# Shaping a minibinder for NrdR, side chain by side chain

The target, from the archaeal transcriptional repressor NrdR: MQCPYCDSQSSKVIDSRDTGGNVRRRRECSECERRFTTYETAEKLDIKIIKSDGTEEQFDENKIIEGVTRAAEKTSLTDSEIEEVVDEAKKSVRGEKEIRSKEIGEAVKKALKKRDEVAYMRFASVYDSFDDAESFLREAEQLQKN

The starting design, a 73-residue minibinder: GLSRARAARIARKYYELLKTEDAREVVLRLARELVSYARSPEERRRAGQALRAVLAALITNSREDLERRLARL

Predicted complex (target, then binder):
Amino acid sequence: MQCPYCDSQSSKVIDSRDTGGNVRRRRECSECERRFTTYETAEKLDIKIIKSDGTEEQFDENKIIEGVTRAAEKTSLTDSEIEEVVDEAKKSVRGEKEIRSKEIGEAVKKALKKRDEVAYMRFASVYDSFDDAESFLREAEQLQKN
Amino acid sequence: GLSRARAARIARKYYELLKTEDAREVVLRLARELVSYARSPEERRRAGQALRAVLAALITNSREDLERRLARL
């Protein structure tokens, strides 16, 4: 949690209250020792997803979490890093009323590539293209280089 | 050479290994084994298709999806 006074990323919770669907927390910055209040609430994005076959479905963050988690299995990605990937994808589509599933896929791929090339390759592999097959081989050969 | 049958057998082996072993190591070994048999541009393309099939089938968590993709080699 970023401190609003000094931009430190380190703070501790000193008090918590449930406020009828939200959680109010009193925090103290570890660097400047100033105190501030945060509010936590559940997020549900109201976005229509247009899939590649033309069918529609409601945005469901849990489907993204499941796909990213599977792509990250047996890699060095931590649960915290998986959450960061999902959050970045959500930020890239927040505010949209309607998007194509490809747009979400691209956002997830971009976030994964910054963190783990193998997880990126596993997630990207669901795209069906002749050129993609050779790209995957080249990416794997580059891993050997490292 | 990397025949369709050989590529499929290698893909099936590594699909199972990717479920239980370190992903980076398994992907490296899979690519190396496929390439070790690939003697032509067509066979290199088949290697890439087999690699992709394994990675995609792990995302879908479906042996049926793996076999469907391998049928296209």
């Amino acid at each position: 949690m970023q401190c609003p006074y000094c931009d430190s990323q380190s703070s501790k919770v000193i008090d918590s209250r449930d406020t009828g669907g939200n959680v109010r927390r009193r925090r103290e910055c570890s660097e400047c020792e100033r105190r501030f209040t945060t509010y936590e609430t559940a997020e549900k994005l109201d976005i229509k997803i247009i899939k590649s076959d033309g069918t529609e479905e409601q945005f469901d963050e849990n489907k993204i979490i499941e796909g990213v988690t599977r792509a990250a299995e047996k890699t060095s990605l931590t649960d915290s890093e998986i959450e960061e990937v999902v959050d970045e994808a959500k930020k890239s589509v927040r505010g949209e009323k309607e998007i194509r599933s490809k747009e979400i896929g691209e956002a997830v791929k971009k976030a994964l590539k910054k963190r783990d090339e193998v997880a990126y390759m596993r997630f990207a592999s669901v795209y069906d293209s002749f050129d993609d097959a050779e790209s995957f081989l080249r990416e794997a050969e580059q891993l050997q280089k490292n | 050479g990397l025949s369709r049958a050989r590529a499929a057998r290698i893909a099936r082996k590594y699909y199972e290994l990717l479920k239980t072993e370190d992903a980076r190591e398994v992907v490296l070994r899979l690519a190396r084994e496929l390439v070790s048999y690939a003697r032509s541009p067509e066979e290199r393309r088949r290697a890439g298709q087999a690699l992709r099939a394994v990675l995609a089938a792990l995302i879908t968590n479906s042996r049926e999806d793996l076999e469907r993709r391998l049928a296209r080699l």

The site is mostly helical. It takes in target residues around Arg70 and Lys74, a stretch from Glu117 to Val126, a loop bearing Phe130, and a helix running through Phe136, Leu137 and Leu143. The binder meets it mainly with helices 2 and 3.

All structures and outcomes here are computed rather than measured, with each effect judged by comparing modelled interfaces. Every candidate is built on, and compared with, the best design so far: the baseline.

## 1. Asn61Tyr

How does binding respond to Asn61Tyr?

Prediction: Essentially unchanged. Asn61, in a binder loop, has no stable partner on the target. Tyrosine reaches the target's Arg70 and Glu73 and hydrogen-bonds to the latter, but these extra contacts bring no evident advantage. Asn61 stays.

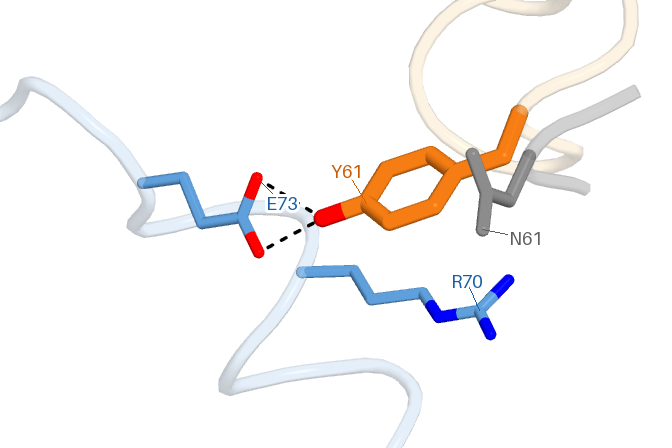
Asn61Tyr beside target Arg70 and Glu73, with the old side chain in gray, the new one in orange and target residues in blue. Only one of the repeated predictions is pictured each time, with dashes for its possible hydrogen bonds; the text goes by what most predictions agree on, which may be fewer bonds.

## 2. Arg32Gln

Gain, loss or no change from Arg32Gln?

Prediction: No real change. Arginine and glutamine at this helix 2 position both just graze the target's Gln144, which suggests the positive charge does little here. The baseline stands.

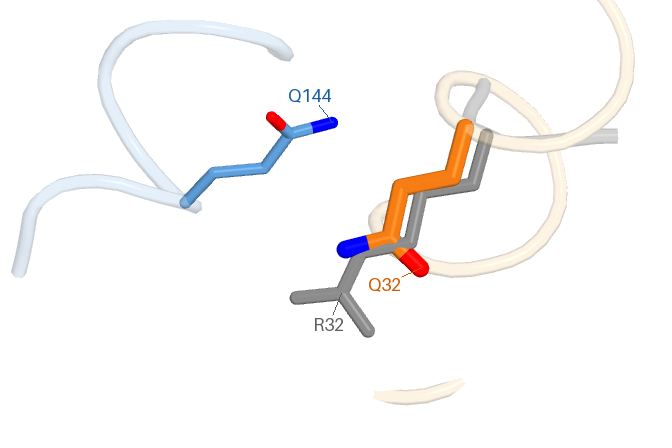
Arg32Gln near target Gln144.

## 3. Arg52Met

What does Arg52Met do to the interaction?

Prediction: It tightens it. On binder helix 3, Arg52 hydrogen-bonds to the backbone of target Ser125 and rests against Ser125, Asp128 and Phe136. Methionine gives up Ser125, keeps the other two and adds Phe130 and Ala133. A flexible, nonpolar chain probably suits these aromatic surroundings better than a charged one.

Elsewhere, binder Glu25 gains a salt bridge to target Lys145, while binder Leu28 leaves target Leu143. Met52 enters the baseline.

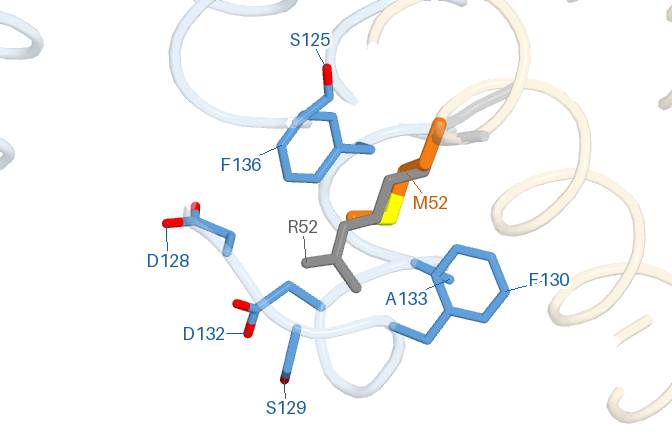
Arg52Met among target Ser125, Asp128, Phe130, Ala133 and Phe136.

## 4. Asp22Asn + Arg44Glu

Would Asp22Asn + Arg44Glu bind better or worse than the baseline?

Prediction: Far worse. The binder's loop residue Asp22 only brushes target Lys74, whereas Arg44, on helix 3, lies against target Leu137 and forms a salt bridge with Glu141. With both mutated, the binder cannot be placed reliably. Repulsion between Glu44 and the target's Glu141 is a plausible cause, though the two effects are not separated. Neither mutation is kept.

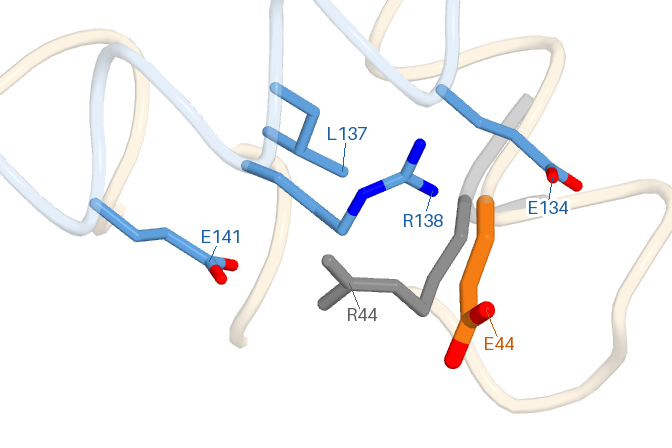
Arg44Glu with target Glu134, Leu137, Arg138 and Glu141.

## 5. Arg44Lys

What is the binding outcome of Arg44Lys?

Prediction: Impaired binding. Lysine preserves the charge, yet loses the salt bridge to target Glu141 and hardly reaches Leu137. Binder Arg24 also loses its contacts with target Glu117, Gln144 and Asn146. Charge alone seems insufficient, and arginine's longer reach and broad, flat tip may matter. Arg44 remains.

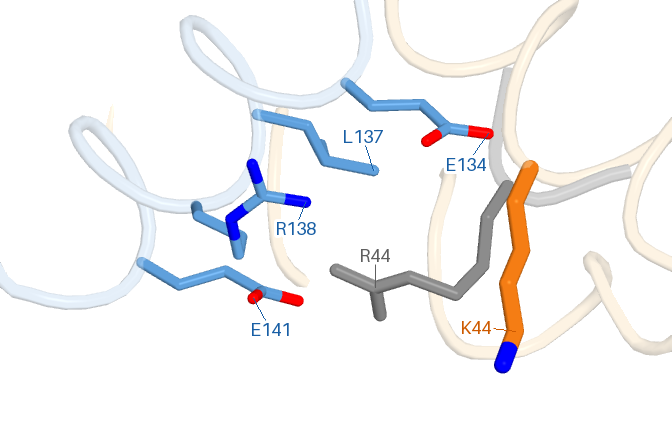
Arg44Lys near target Leu137 and Glu141.

## 6. Arg24Gln

Is Arg24Gln a gain, a loss or neither?

Prediction: A loss. From binder helix 2, Arg24 forms a salt bridge with target Glu117, touches Val118 and Asn146, and hydrogen-bonds to the Gln144 backbone. Glutamine keeps Val118 and bonds to the Leu143 backbone instead.

Binder Leu28 picks up target Gln144, but binder Glu25 parts from target Lys145. Losing two salt bridges probably outweighs the additions, and the mutation is dropped.

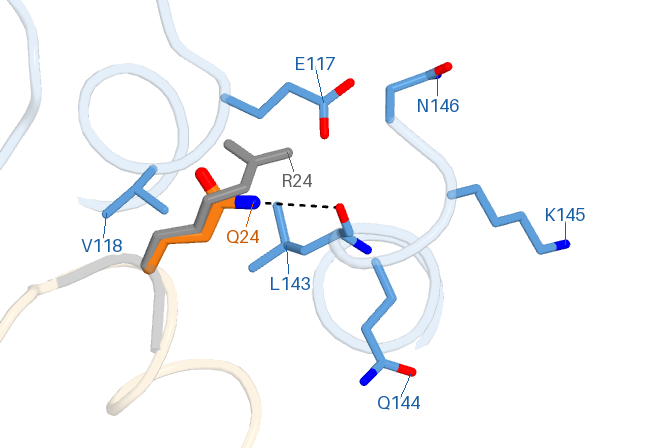
Arg24Gln with target Glu117, Val118 and Leu143 through Asn146.

## 7. Glu25Lys

How does Glu25Lys affect the interaction?

Prediction: It loosens it. Glu25, on binder helix 2, pairs with the target's Lys145, while lysine finds no lasting contact. Trading an attractive pair for two like charges is the likely cost. Glu25 is retained.

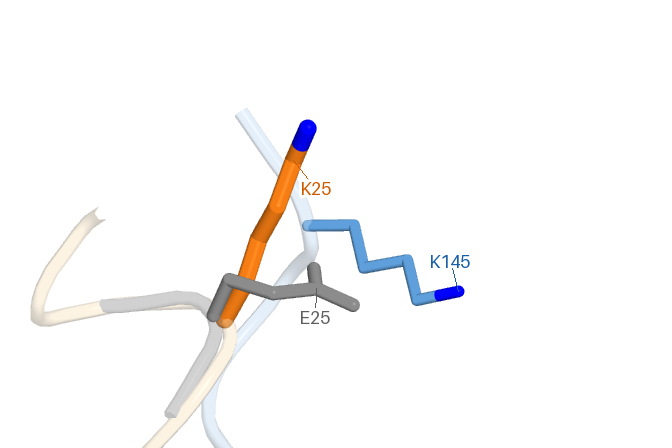
Glu25Lys near target Lys145.

## 8. Leu51Ser

Does Leu51Ser bind better or worse than the baseline?

Prediction: Much worse. Leu51, on binder helix 3, sits against the ring of target Phe136. With serine, no dependable binding arrangement emerges. A small polar group presumably cannot replace that hydrophobic packing, and may also support the helix less well. Leucine stays.

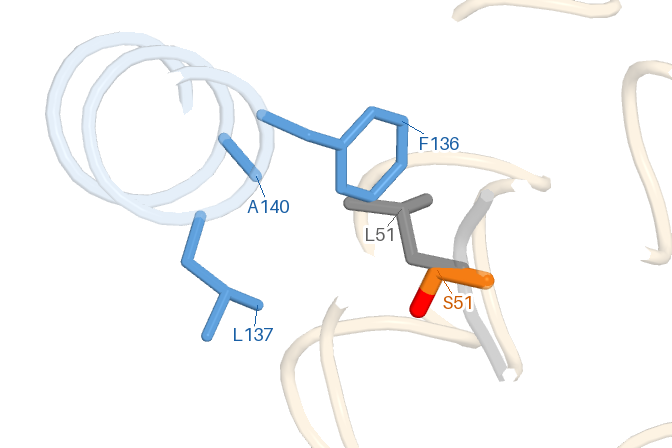
Leu51Ser with target Phe136, Leu137 and Ala140.

## 9. Val27Leu + Met52Arg

How does binding fare with Val27Leu + Met52Arg?

Prediction: Severely impaired. In the baseline, Val27 on binder helix 2 touches target Leu143, and Met52 covers the target patch around Phe130 and Phe136. The candidate's position on the target is uncertain. Restoring Arg52 undoes an earlier improvement and probably contributes, but leucine's share is unknown. Both mutations are discarded.

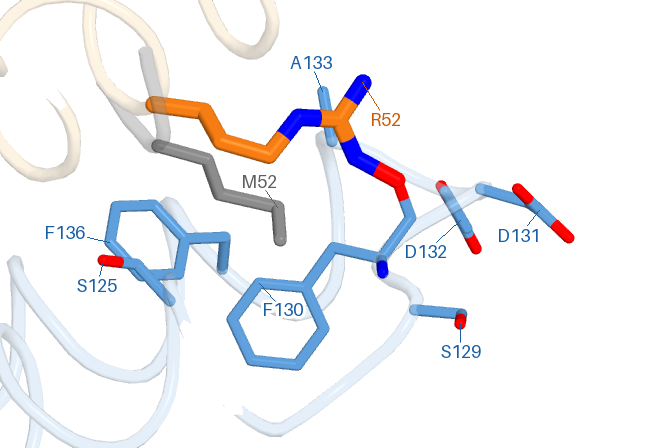
Met52Arg near target Ser125, Phe130, Ala133 and Phe136.

## 10. Arg44Phe

Gain, loss or no change from Arg44Phe?

Prediction: A large loss. Phenylalanine could in principle cover target Leu137, but it cannot replace arginine's salt bridge to Glu141, and no convincing complex results. Together with the lysine result, this suggests that binder position 44 needs both charge and shape. The baseline holds.

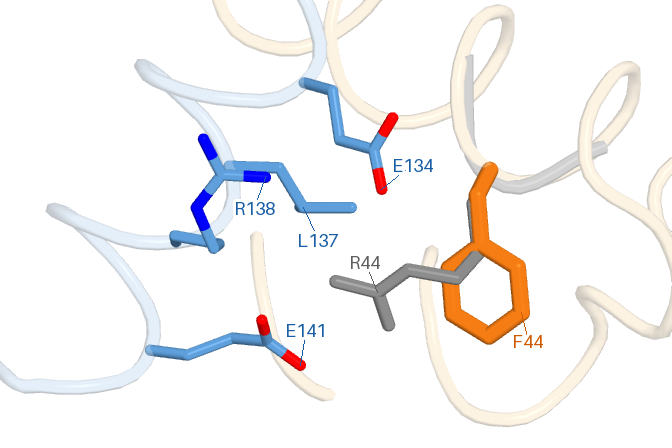
Arg44Phe, laid onto the baseline's pose, near target Leu137 and Glu141.

## 11. Leu18Phe + Val27Phe

What does Leu18Phe + Val27Phe do to the interaction?

Prediction: It tightens it greatly. Where binder Val27 reaches only target Leu143, Phe27 spans Val118, Met121, Ala140 and Leu143, a hydrophobic cluster well suited to a broad ring. On binder helix 1, Leu18 skims target Lys74, and Phe18 skims both Lys74 and Arg122.

Binder Leu28 gains target Leu143 and Gln144, while binder Arg24 lets go of Glu117, Gln144 and Asn146. Phe27 has the more striking contacts, but this candidate alone cannot divide the credit. Both mutations join the baseline.

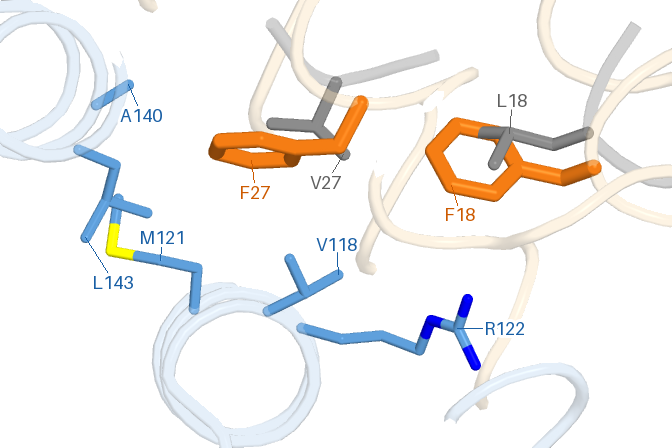
Leu18Phe + Val27Phe with target Val118, Met121, Arg122, Ala140 and Leu143.

## 12. Arg24Met

Would Arg24Met bind better or worse than the baseline?

Prediction: Worse. Both side chains rest on target Val118, and binder Ala56 even gains a contact with target Val126, so the contacts do not explain the decline. Longer-range attraction between arginine and target Glu117 is one possibility. Arg24 stays.

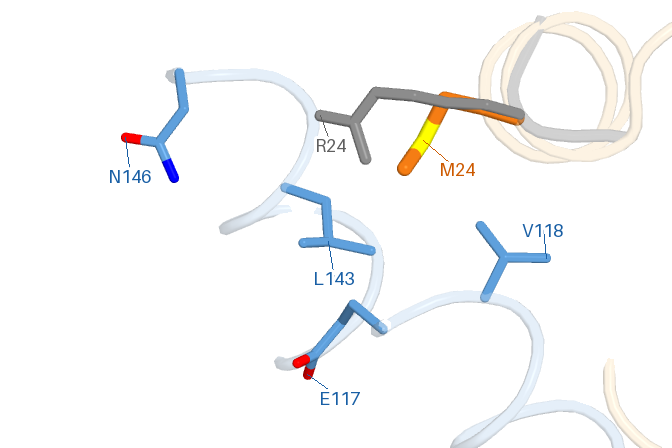
Arg24Met near target Glu117, Val118, Leu143 and Asn146.

## 13. Phe18Leu

What happens to binding with Phe18Leu?

Prediction: It is strongly impaired. This reversal isolates binder position 18. Locally, only a faint touch on target Arg122 disappears. However, binder Ala23 loses its backbone hydrogen bond to target Lys74, and binder Phe27 loses target Val118. Phe18 may therefore work indirectly, bracing its neighbours against the target. It is kept.

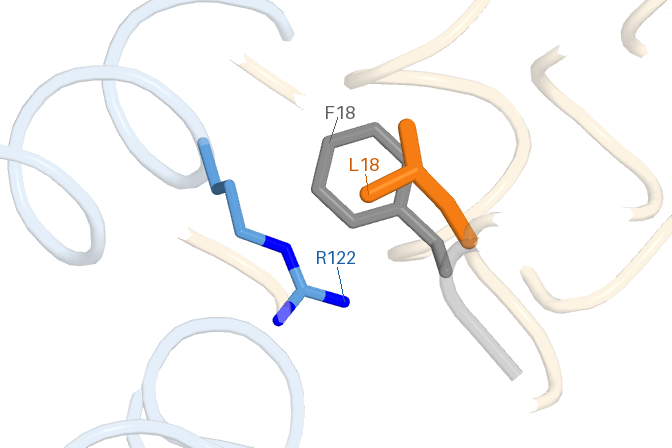
Phe18Leu near target Arg122.

## 14. Arg32Leu + Leu55Phe

Does Arg32Leu + Leu55Phe bring a gain, a loss or no change?

Prediction: A heavy loss. Leu55, on binder helix 3, nestles against target Met121, Arg122 and Phe136, while binder Arg32 scarcely meets Gln144. The candidate has no trustworthy placement. Since position 32 tolerates glutamine, crowding by Phe55 is the likelier cause, though it is not tested alone. Neither mutation carries forward.

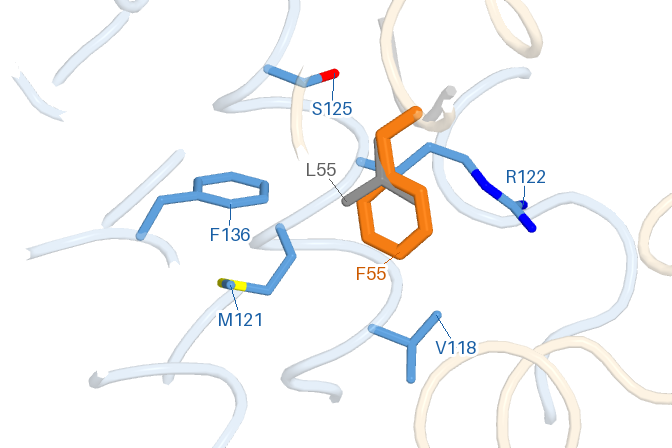
Leu55Phe among target Met121, Arg122, Ser125 and Phe136.

## 15. Ala23Ser + Leu55Thr

How does Ala23Ser + Leu55Thr alter the interaction?

Prediction: It loosens it considerably. On binder helix 2, Ser23 keeps alanine's contacts with target Lys74, loses Thr75, and adds hydrogen bonds to Arg122 and the Glu73 backbone. Binder Thr55 keeps target Arg122 and bonds to Ser125, but gives up Met121 and Phe136.

Binder Lys19 gains a backbone hydrogen bond to target Lys74, while binder Phe27 and Val35 lose target Leu143 and Glu141, respectively. The new polar bonds apparently cannot repay the lost packing. The pair is rejected.

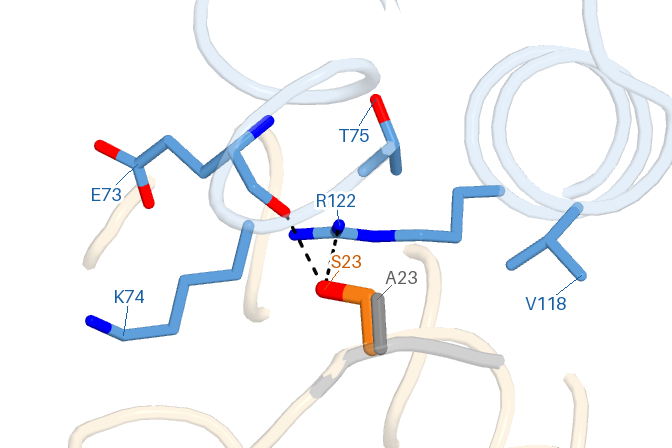
Ala23Ser with target Glu73, Lys74, Thr75 and Arg122.

## 16. Phe27Pro + Leu73Ile

Is Phe27Pro + Leu73Ile a better or worse binder than the baseline?

Prediction: Far worse. At binder position 27, proline abandons the hydrophobic cluster apart from a glancing contact with target Val118, and may distort helix 2. Binder Ala47 also loses target Leu137, although binder Lys19 gains a backbone hydrogen bond to target Lys74. Neither residue at the binder's terminal position 73 steadily engages the target, making proline the main suspect. Both are dropped.

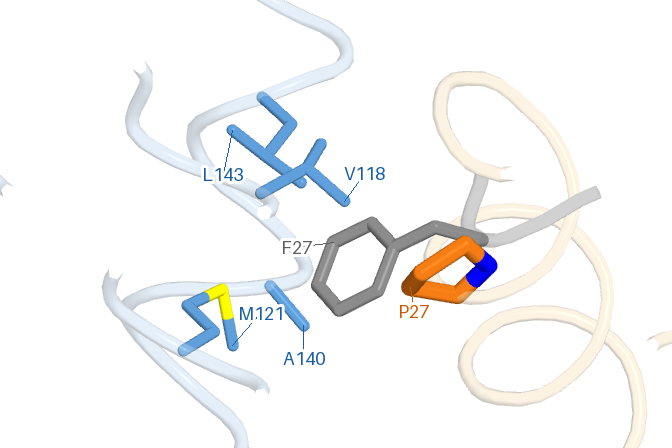
Phe27Pro with target Val118, Met121, Ala140 and Leu143.

## 17. Ala31Val

How does binding respond to Ala31Val?

Prediction: It improves. Ala31, on binder helix 2, only just reaches target Gln144. Valine's two extra methyl groups bring it against Ala140, Glu141 and Gln144, probably filling spare room between the helices. This candidate becomes the baseline.

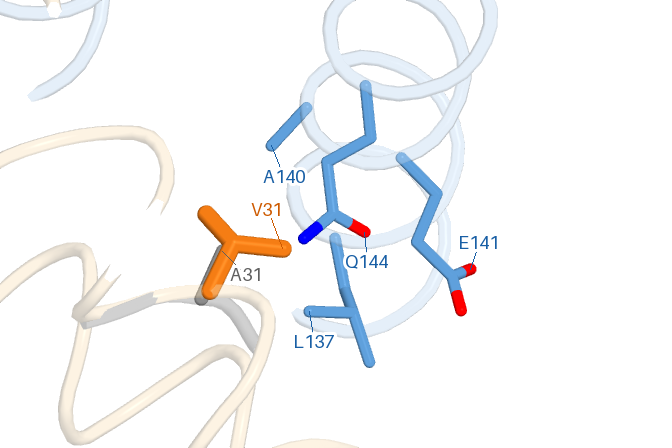
Ala31Val beside target Leu137, Ala140, Glu141 and Gln144.

## What NrdR wants from a binder

The best design carries Leu18Phe + Val27Phe + Ala31Val + Arg52Met. Its interface is modelled with confidence, and it is predicted to bind far better than the start.

Its sequence: GLSRARAARIARKYYELFKTEDAREVFLRLVRELVSYARSPEERRRAGQALMAVLAALITNSREDLERRLARL

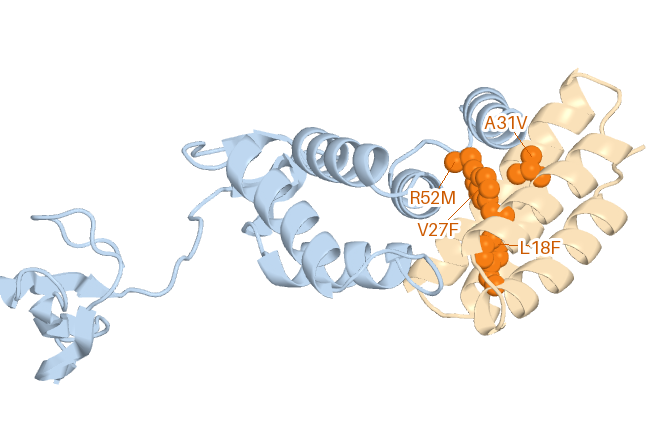
The whole final complex, with the target pale blue, the binder pale orange and side chains that differ from the start as orange spheres.

The predictions favor a hydrophobic binder face with carefully matched side chains. On helix 2, that means an aromatic ring at 27 for the target's Val118, Met121, Ala140 and Leu143, plus a compact valine at 31. On helix 3, it means leucines at 51 and 55 and a flexible methionine at 52, all around target Phe136. Phenylalanine is also preferred at binder position 18, despite little direct contact. Binder Ala23, Ala56 and Ile59 supply backbone hydrogen bonds, though none is varied alone.

Around that face, the predictions favor binder Arg44 opposite target Glu141, binder Glu25 near target Lys145, and arginine at binder position 24. They argue against removing or reversing those charges, and even against lysine at 44. Small polar residues in the hydrophobic face also look best avoided, as do, on the evidence of paired mutations only, a bulky ring at 55 and proline at 27.